# Mutating an antibody Fv against a DUF4274 protein

The target is a DUF4274 domain-containing protein from Erysipelotrichaceae: MTYEDMQKQIDQYNWDDVFEFVKNLLNEPLCDLALAIKIFYLGDGYGFLINGNSCQNAWNTLMQKLYQDILAGKYKNNHPYEIPLTKVQVYKMKKMNIPPVFYEGYEGD

The starting antibody Fv, numbered sequentially along each chain, is: VH: EVKLVESGGGLVAPGGSLKLSCAASGFTVIYYGMSWVRQTPEKRLEWVAYISRLVNDAYYPDTVKGRFTISRDNAKNTLYLQMSSLKSEDTAIYYCIRRSWSARYWGQGTTLTVSS VL: DVLMTQTPLSLPVSLGDQASISCRSSQTIVGKEGLIYLEWYLQKPGQSPKLLIYRVSNRASGVPDRFSGSGSGTDFTLKISRVEAEDLGVYYCFQKFKGRRTFGGGTKLEIK

The predicted pose of the binder on its target:
């Protein structure tokens, strides 16, 4: 599966489905930080970060794992990315001391 | 306030080794791509090392590959450049840089002189 | 490696003049997502370089709007619409492309 194929598949993914497809995509060798961040925000990563971990469900478990894997350096920096957040959202995340990887884009290596 | 302070420069004989440090404050080094750039006595700027955001992937130009190693210590919030097999052409001011999407932060530099 | 050639090497001006500095890459530097990491720096005497322009045409925070960057392909230009005394120093272009990072040789902006 090419990087472009993974991008297309996640863009077409129905988030009302079971998360096994997303878990498998996040474990693909070509899945890099740019794609992991894209998946995180398509799955409502902003809501996850702002509302905390108040519920124990499959979505919350997926997002907690992805958050931890991103910070642990699981994903390489093979592509640049921007963060799809407004200035107000970024300000709020800064005030909450959320790590900058979630609100500041990266130019790639 | 983002601040970068380089240290550890000095006078070294050819073939010697030296480790430069860059103490960072106002941000956490692991969240940013970090670079070392040097300025020669002829005022030419040369990139010499880069370390990736979050991961320990490191990159070097051929002129220093195998002799220089970039690293960081997250507990000390400090970037390093370990240099070995030093040559006279490595004489320069060495700058530490934080690279972010829309900003570049440079330290004031530390001077290495390699003299026979 | 990607060579960055700056012209002129020295640019004498009077205060208030328009100034134009050229930077040419030895190959196209269009990267992933169509992004061009072409940057301009000013180094004043006794200081470290400071970012003026990133990604061809974006002014860094605090940089006056008399500075503008443009270009595409292999040819890039920094323009200063009205030179002020604080603009004097050495200008460097810089590129990042496929893991390669190179600076131009510099252009000294100085008073006639």
């Amino acid at each position: 599966m090419t990087y472009e194929d993974m991008q297309k598949q996640i863009d077409q993914y129905n988030w009302d489905d079971v998360f096994e497809f997303v878990k498998n995509l996040l474990n693909e060798p070509l899945c890099d930080l740019a794609l992991a961040i894209k998946i995180f925000y398509l799955g409502d990563g902003y809501g996850f970060l702002i509302n905390g971990n108040s519920c124990q469900n499959a979505w919350n478990t997926l997002m907690q794992k992805l958050y931890q894997d991103i910070l642990a350096g699981k994903y390489k920096n093979n592509h640049p990315y921007e963060i799809p957040l407004t200035k107000v959202q970024v300000y709020k995340m800064k005030k909450m001391n959320i790590p900058p990887v979630f609100y500041e884009g990266y130019e790639g290596d | 306030e983002v601040k970068l302070v380089e240290s550890g420069g000095g006078l070294v004989a050819p073939g010697g080794s030296l480790k430069l440090s860059c103490a960072a404050s106002g941000f956490t080094v692991i969240y940013y791509g970090m670079s070392w750039v040097r300025q020669t006595p002829e005022k030419r700027l040369e990139w010499v090392a880069y370390i990736s955001r979050l991961v320990n992937d490191a990159y070097y130009p051929d002129t220093v590959k195998g002799r220089f190693t970039i690293s960081r210590d997250n507990a000390k919030n400090t970037l390093y450049l370990q240099m070995s097999s030093l040559k006279s052409e490595d004489t320069a001011i060495y700058y530490c840089i934080r690279r972010s999407w829309s900003a570049r932060y440079w330290g004031q530099g530390t001077t290495l002189t390699v003299s026979s | 490696d990607v060579l960055m050639t700056q012209t002129p090497l020295s640019l004498p001006v009077s205060l208030g003049d328009q100034a134009s500095i050229s930077c040419r890459s030895s190959q196209t530097i269009v990267g992933k997502e169509g992004l061009i990491y072409l940057e301009w720096y000013l180094q004043k005497p006794g200081q470290s370089p400071k970012l003026l322009i990133y990604r061809v045409s974006n002014r860094a925070s605090g940089v006056p709007d008399r500075f503008s960057g443009s270009g595409s392909g292999t040819d890039f230009t920094l323009k200063i619409s009205r030179v002020e005394a604080e603009d004097l120093g050495v200008y460097y272009c810089f590129q990042k492309f496929k893991g390669r990072r190179t600076f131009g040789g510099g252009t000294k902006l100085e008073i006639k």

Every structure and binding outcome here comes from computation rather than experiment.

## Light-chain Y37F and R100Q

Does this mutant gain or lose affinity compared with the starting design? It is predicted to gain, and becomes the baseline.

In CDR-L1, Y37 packs against target E107 and hydrogen-bonds to its backbone. Phenylalanine gives up that bond but touches both E107 and target P80, which light-chain K32 now reaches too. Position 100 makes no lasting contact either way. Nonpolar packing around the proline may help, though neither mutation is tested alone.

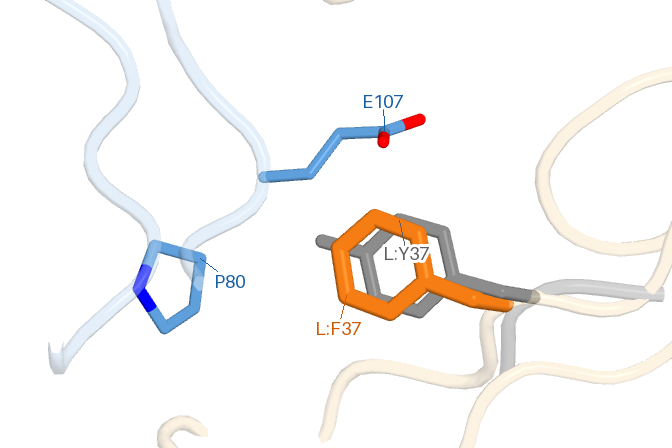
Light-chain Y37F beside target P80 and E107, with the old side chain gray, the new one orange and target residues blue. Only one of the repeated predictions is pictured each time, with dashes for its possible hydrogen bonds; a bond that most other predictions lack is treated as absent in the text.

## Heavy-chain A103G and light-chain I36T

Is predicted binding preserved, improved or reduced? It improves, and both mutations join the baseline.

Neither position, in CDR-H3 and CDR-L1 respectively, has a steady hold on the target before or after. The contacts leave the gain unexplained, although smaller side chains might let the loops settle differently.

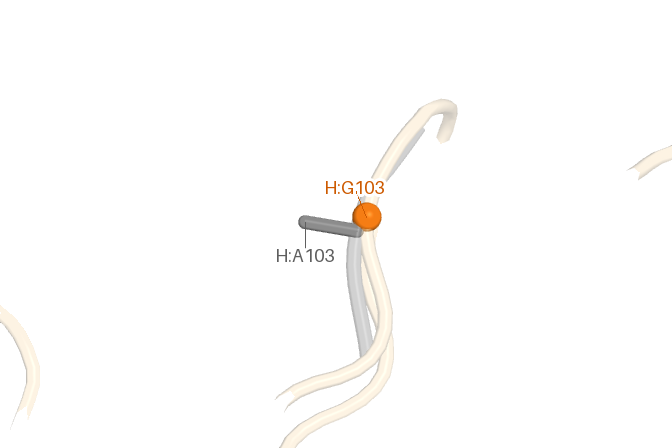
Heavy-chain A103G, with no target residue near enough to draw.

## Light-chain E39R

Does this mutant gain or lose affinity for the target? It suffers a large predicted loss and is set aside.

E39 lies near target E107, so replacing it with a positive charge looks attractive. Yet the mutant cannot be placed confidently on the target. Heavy-chain R99 and R104 and light-chain K96 already gather around E107, and another long cation may crowd or repel them.

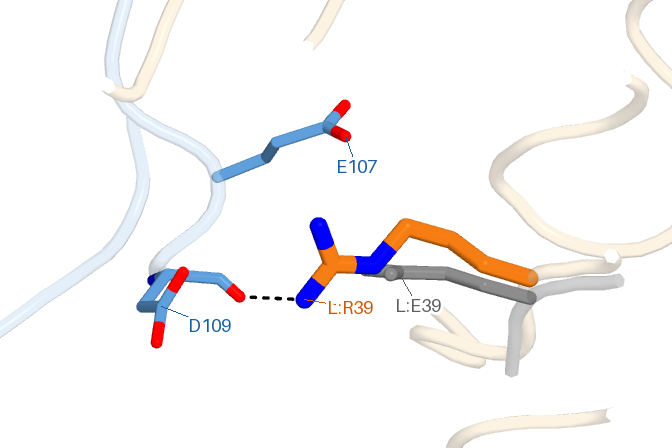
Light-chain E39R with target E107 and D109.

## Heavy-chain R53L

Does R53L raise or lower affinity relative to the baseline? It raises predicted affinity and is carried forward.

This CDR-H2 arginine hydrogen-bonds to target N77 and rests against Y106. Leucine packs against both and also reaches target L33. The gain comes despite losing the hydrogen bonds from heavy-chain positions 52 and 53 to N77, and light-chain K96's salt bridge to E107. This patch seems to favor a compact hydrophobic side chain.

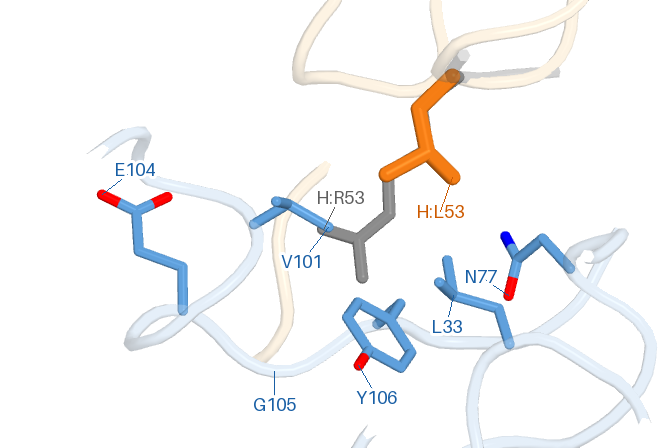
Heavy-chain R53L among target residues including L33, N77 and Y106.

## Heavy-chain L54Y

Does binding hold, improve or weaken after L54Y? It weakens in the prediction, so leucine stays.

L54 nestles against target L33, L71 and V101. Tyrosine keeps the latter two but trades L33 for G73. A branched aliphatic group probably fits this greasy cluster better than a long ring with a polar tip.

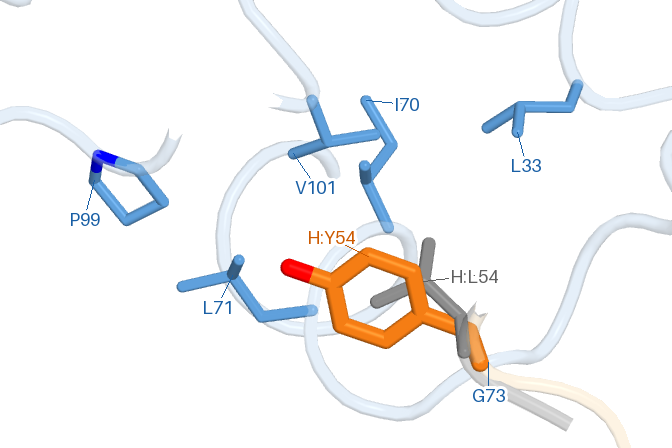
Heavy-chain L54Y near target L33, L71, G73 and V101.

## Light-chain K32H

Is affinity gained or lost with K32H? Neither: predicted affinity is about unchanged, and the baseline stands.

Histidine preserves this CDR-L1 lysine's packing on target H79 and P80 but drops its hydrogen bond to the N78 backbone. Light-chain E33 also slips off P80. Both lost contacts appear dispensable here.

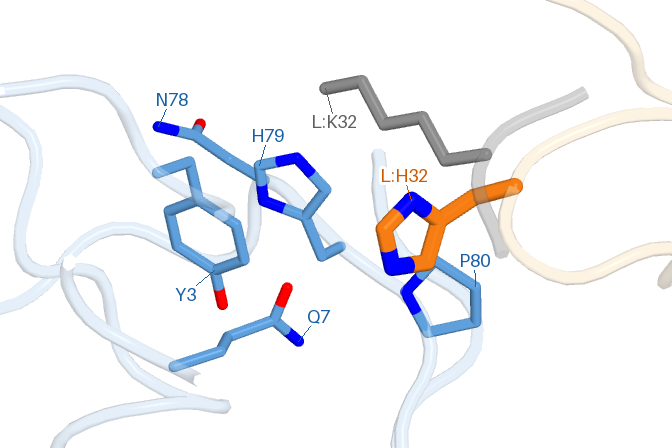
Light-chain K32H beside target N78, H79 and P80.

## Light-chain R101Q

Does R101Q gain or lose affinity against the baseline? Neither: computed affinity is roughly conserved, and arginine is retained.

R101, in CDR-L3, hydrogen-bonds to the backbone of target D109, while glutamine finds no stable partner. Light-chain K96 meanwhile exchanges its bond to the E107 backbone for a salt bridge with that residue. Either this compensates or the arginine's bond contributes little.

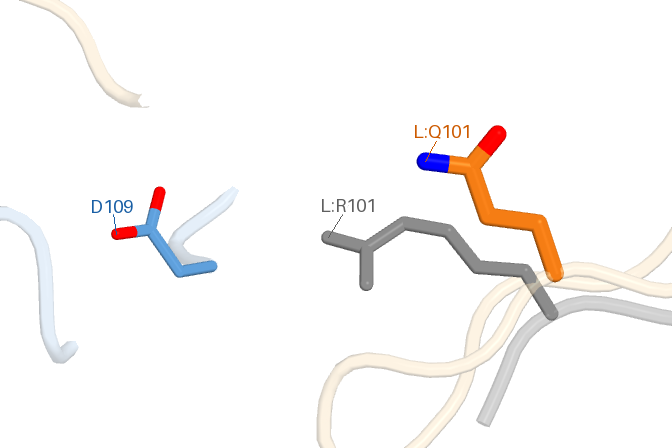
Light-chain R101Q near target D109.

## Heavy-chain L54Y and R104L

Is binding preserved, improved or reduced by this pair? Predicted binding is sharply reduced, and the pair is discarded.

No reliable bound arrangement emerges. The mutations replace the leucine on target L33, L71 and V101 and remove a CDR-H3 salt bridge to E107. Since L54Y alone does less harm, R104L probably adds to the damage, though it is never tested separately.

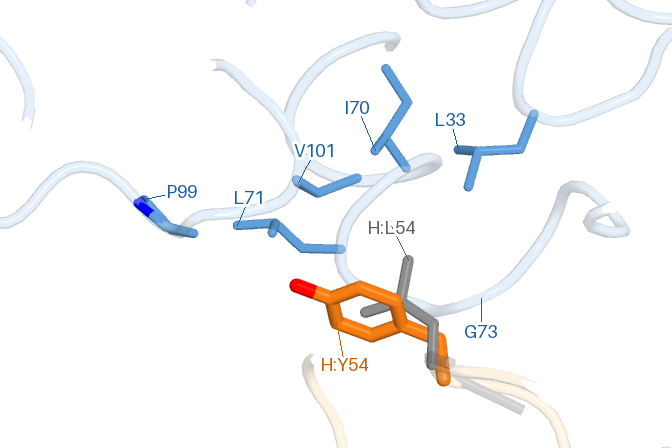
Heavy-chain L54Y, one mutation of the pair, near target L33, L71 and V101.

## Heavy-chain W101Y and light-chain F37Y

Does this mutant gain or lose affinity? It loses modelled affinity and is not kept.

Heavy-chain W101 spreads from CDR-H3 across target Y81, E82, G105, Y106 and E107, hydrogen-bonding to E82. The smaller tyrosine keeps all but Y81. Light-chain Y37 recovers its bond to the E107 backbone, but both it and light-chain K32 leave P80. Thinner packing at either site could be responsible.

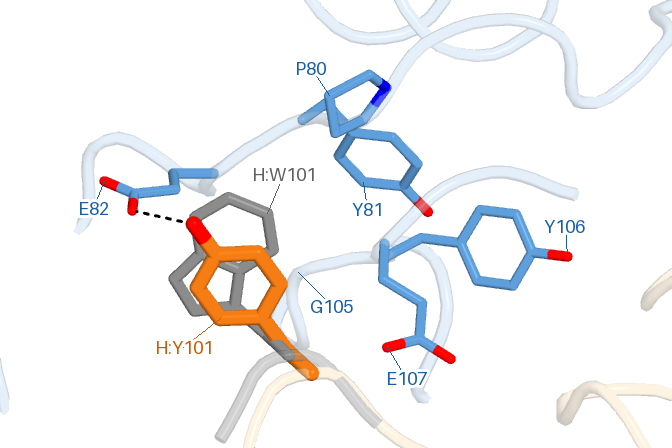
Heavy-chain W101Y against target P80, Y81, E82 and G105 through E107.

## Heavy-chain Y31H and Y50H

How does affinity compare with the baseline? It is predicted to fall, so both tyrosines remain.

In CDR-H1, Y31 covers target P99 and P100, whereas histidine reaches only P100. In CDR-H2, histidine at 50 keeps the hydrogen bond to target D109 and adds one to Y106, but no longer packs on D109. Heavy-chain W101 also loses E107, and light-chain K32 and E33 lose P80. New polar contacts apparently fail to repay the lost packing, with neither mutation singled out.

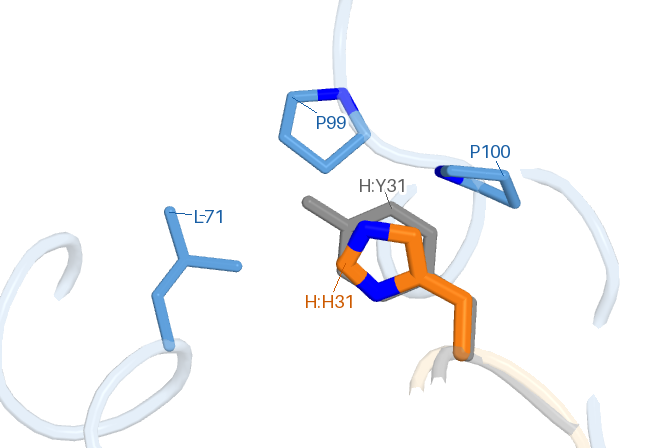
Heavy-chain Y31H near target L71, P99 and P100.

## Light-chain F97H

Does F97H preserve, improve or reduce binding? Predicted binding is essentially preserved, and the baseline is unchanged.

Neither ring at this CDR-L3 position steadily touches the target, which may be why a more polar one is tolerated.

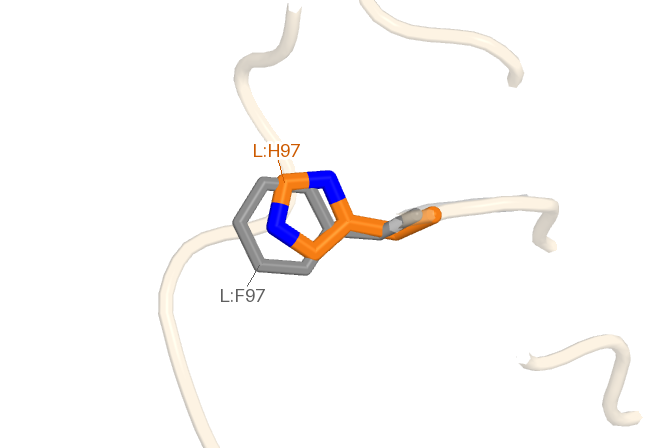
Light-chain F97H, with no target residue within drawing range.

## Heavy-chain D57P and light-chain F37L

Does the pair gain or lose affinity? It is expected to lose, and is dropped.

Heavy-chain D57, in CDR-H2, forms a salt bridge with target K76. Proline has no charge to offer and only grazes D109. Light-chain L37 still meets E107 but misses P80, and heavy-chain W101 loses Y81. The missing charge pair and the reduced packing are both plausible causes.

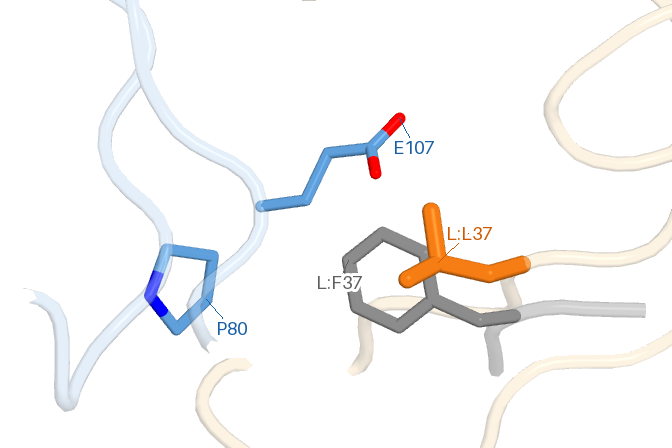
Light-chain F37L with target P80 and E107.

## Heavy-chain Y31R and Y59I

Is affinity higher or lower than the baseline's? The prediction is far lower, and neither mutation is adopted.

Y31 lies on target P99 and P100, and Y59, in CDR-H2, lies on D109. With both rings gone, the model finds no convincing way to bind. Arginine may be a poor partner for prolines, and isoleucine may fall short of D109, but their effects cannot be separated.

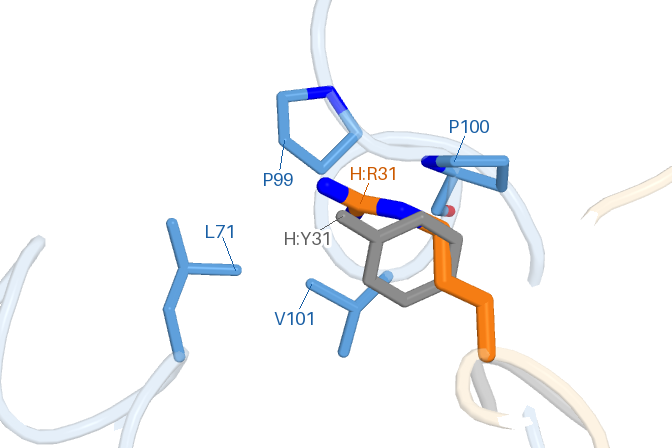
Heavy-chain Y31R, laid onto the earlier design's pose, near target L71, P99, P100 and V101.

## Light-chain R101H

Is binding preserved, improved or reduced following R101H? It is reduced in the prediction, so arginine stays.

Histidine keeps the hydrogen bond to the target D109 backbone, which glutamine lost at no evident cost, so that bond does not explain the result. Light-chain K96 shifts as it did with glutamine. This time light-chain K32 also leaves target P80 and heavy-chain L54 picks up I70, suggesting an indirect effect on the fit.

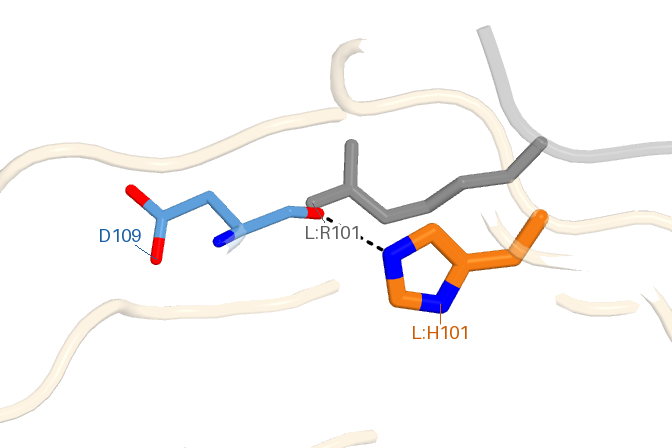
Light-chain R101H beside target D109.

## Heavy-chain Y32S

Does Y32S gain or lose affinity for the target? It loses computed affinity and is passed over.

This CDR-H1 tyrosine packs against target E104 and hydrogen-bonds to it. Serine keeps a hydroxyl but makes no lasting contact, presumably for lack of reach. New salt bridges, from heavy-chain R98 to E104 and light-chain K96 to E107, do not make up the difference.

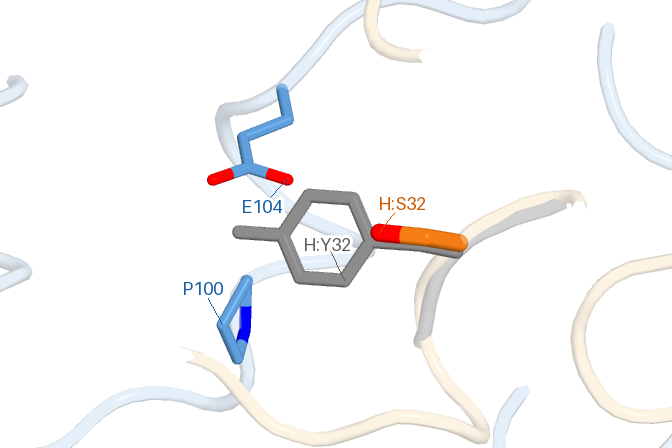
Heavy-chain Y32S near target P100 and E104.

## Heavy-chain V55I and light-chain F37R

Does this mutant gain or lose affinity compared with the baseline? It is predicted to lose, and the baseline holds.

In CDR-H2, isoleucine extends valine's contact with target G73 to K76. Light-chain R37 forms a salt bridge with target E107 and bonds to the E107 and G108 backbone. However, it and light-chain K32 lose P80, heavy-chain L53 loses target L33, and heavy-chain W101 loses Y81. The lost packing may outweigh the polar gains, though either mutation could be the cause.

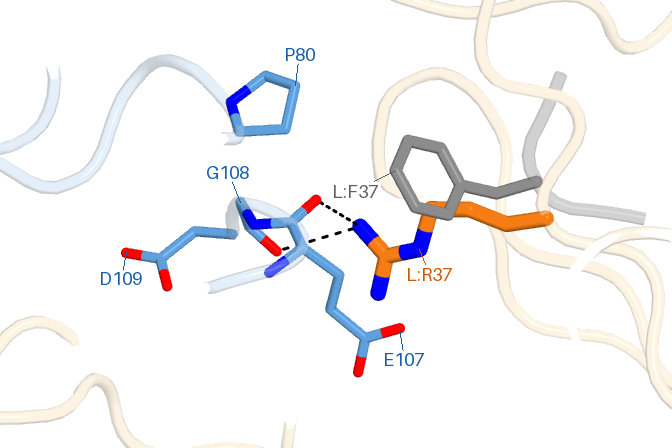
Light-chain F37R with target P80, E107, G108 and D109.

## The resulting design

The best design carries heavy-chain R53L and A103G with light-chain I36T, Y37F and R100Q. Its interface is modelled with confidence, and it is predicted to bind far better than the start.

Its sequence is: VH: EVKLVESGGGLVAPGGSLKLSCAASGFTVIYYGMSWVRQTPEKRLEWVAYISLLVNDAYYPDTVKGRFTISRDNAKNTLYLQMSSLKSEDTAIYYCIRRSWSGRYWGQGTTLTVSS VL: DVLMTQTPLSLPVSLGDQASISCRSSQTIVGKEGLTFLEWYLQKPGQSPKLLIYRVSNRASGVPDRFSGSGSGTDFTLKISRVEAEDLGVYYCFQKFKGQRTFGGGTKLEIK

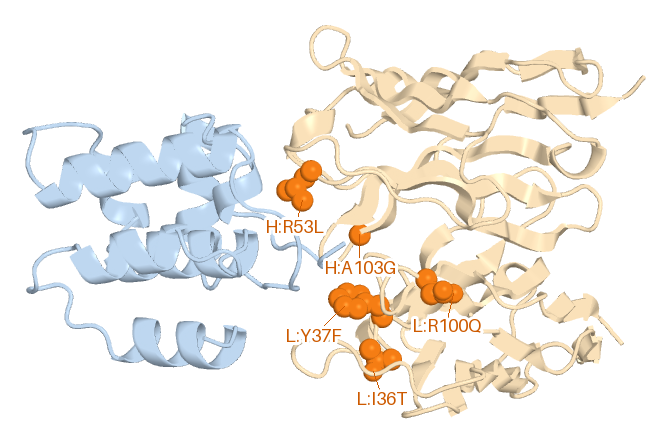
The final complex, with the target pale blue, the binder pale orange and side chains that differ from the start as orange spheres.

## What this target wants

The predictions favor leucines at heavy-chain 53 and 54, against the patch around target L33, L71 and V101, and tyrosine at heavy-chain 32 to reach E104. Evidence from paired mutations also supports keeping heavy-chain Y31 on the target's P99 and P100, Y50 and Y59 on its D109, and the broad W101 across its Y81 and neighboring loop residues. Light-chain 37 seems best as phenylalanine, spanning target P80 and E107.

The favored design pairs heavy-chain R99 and R104 with target E107, and heavy-chain D57 with target K76, while keeping light-chain E39 despite the like charge nearby. Light-chain 32 and 97 tolerate histidine, and light-chain 101 tolerates glutamine but not histidine.

The predictions argue against arginine at light-chain 39, tyrosine at heavy-chain 54 and shrinking the aromatic contacts. Apart from the leucine at heavy-chain 53, which shows that packing can be worth some lost polar bonds, the gains come in pairs that are best kept together. Avoid trading that packing away for extra hydrogen bonds or salt bridges.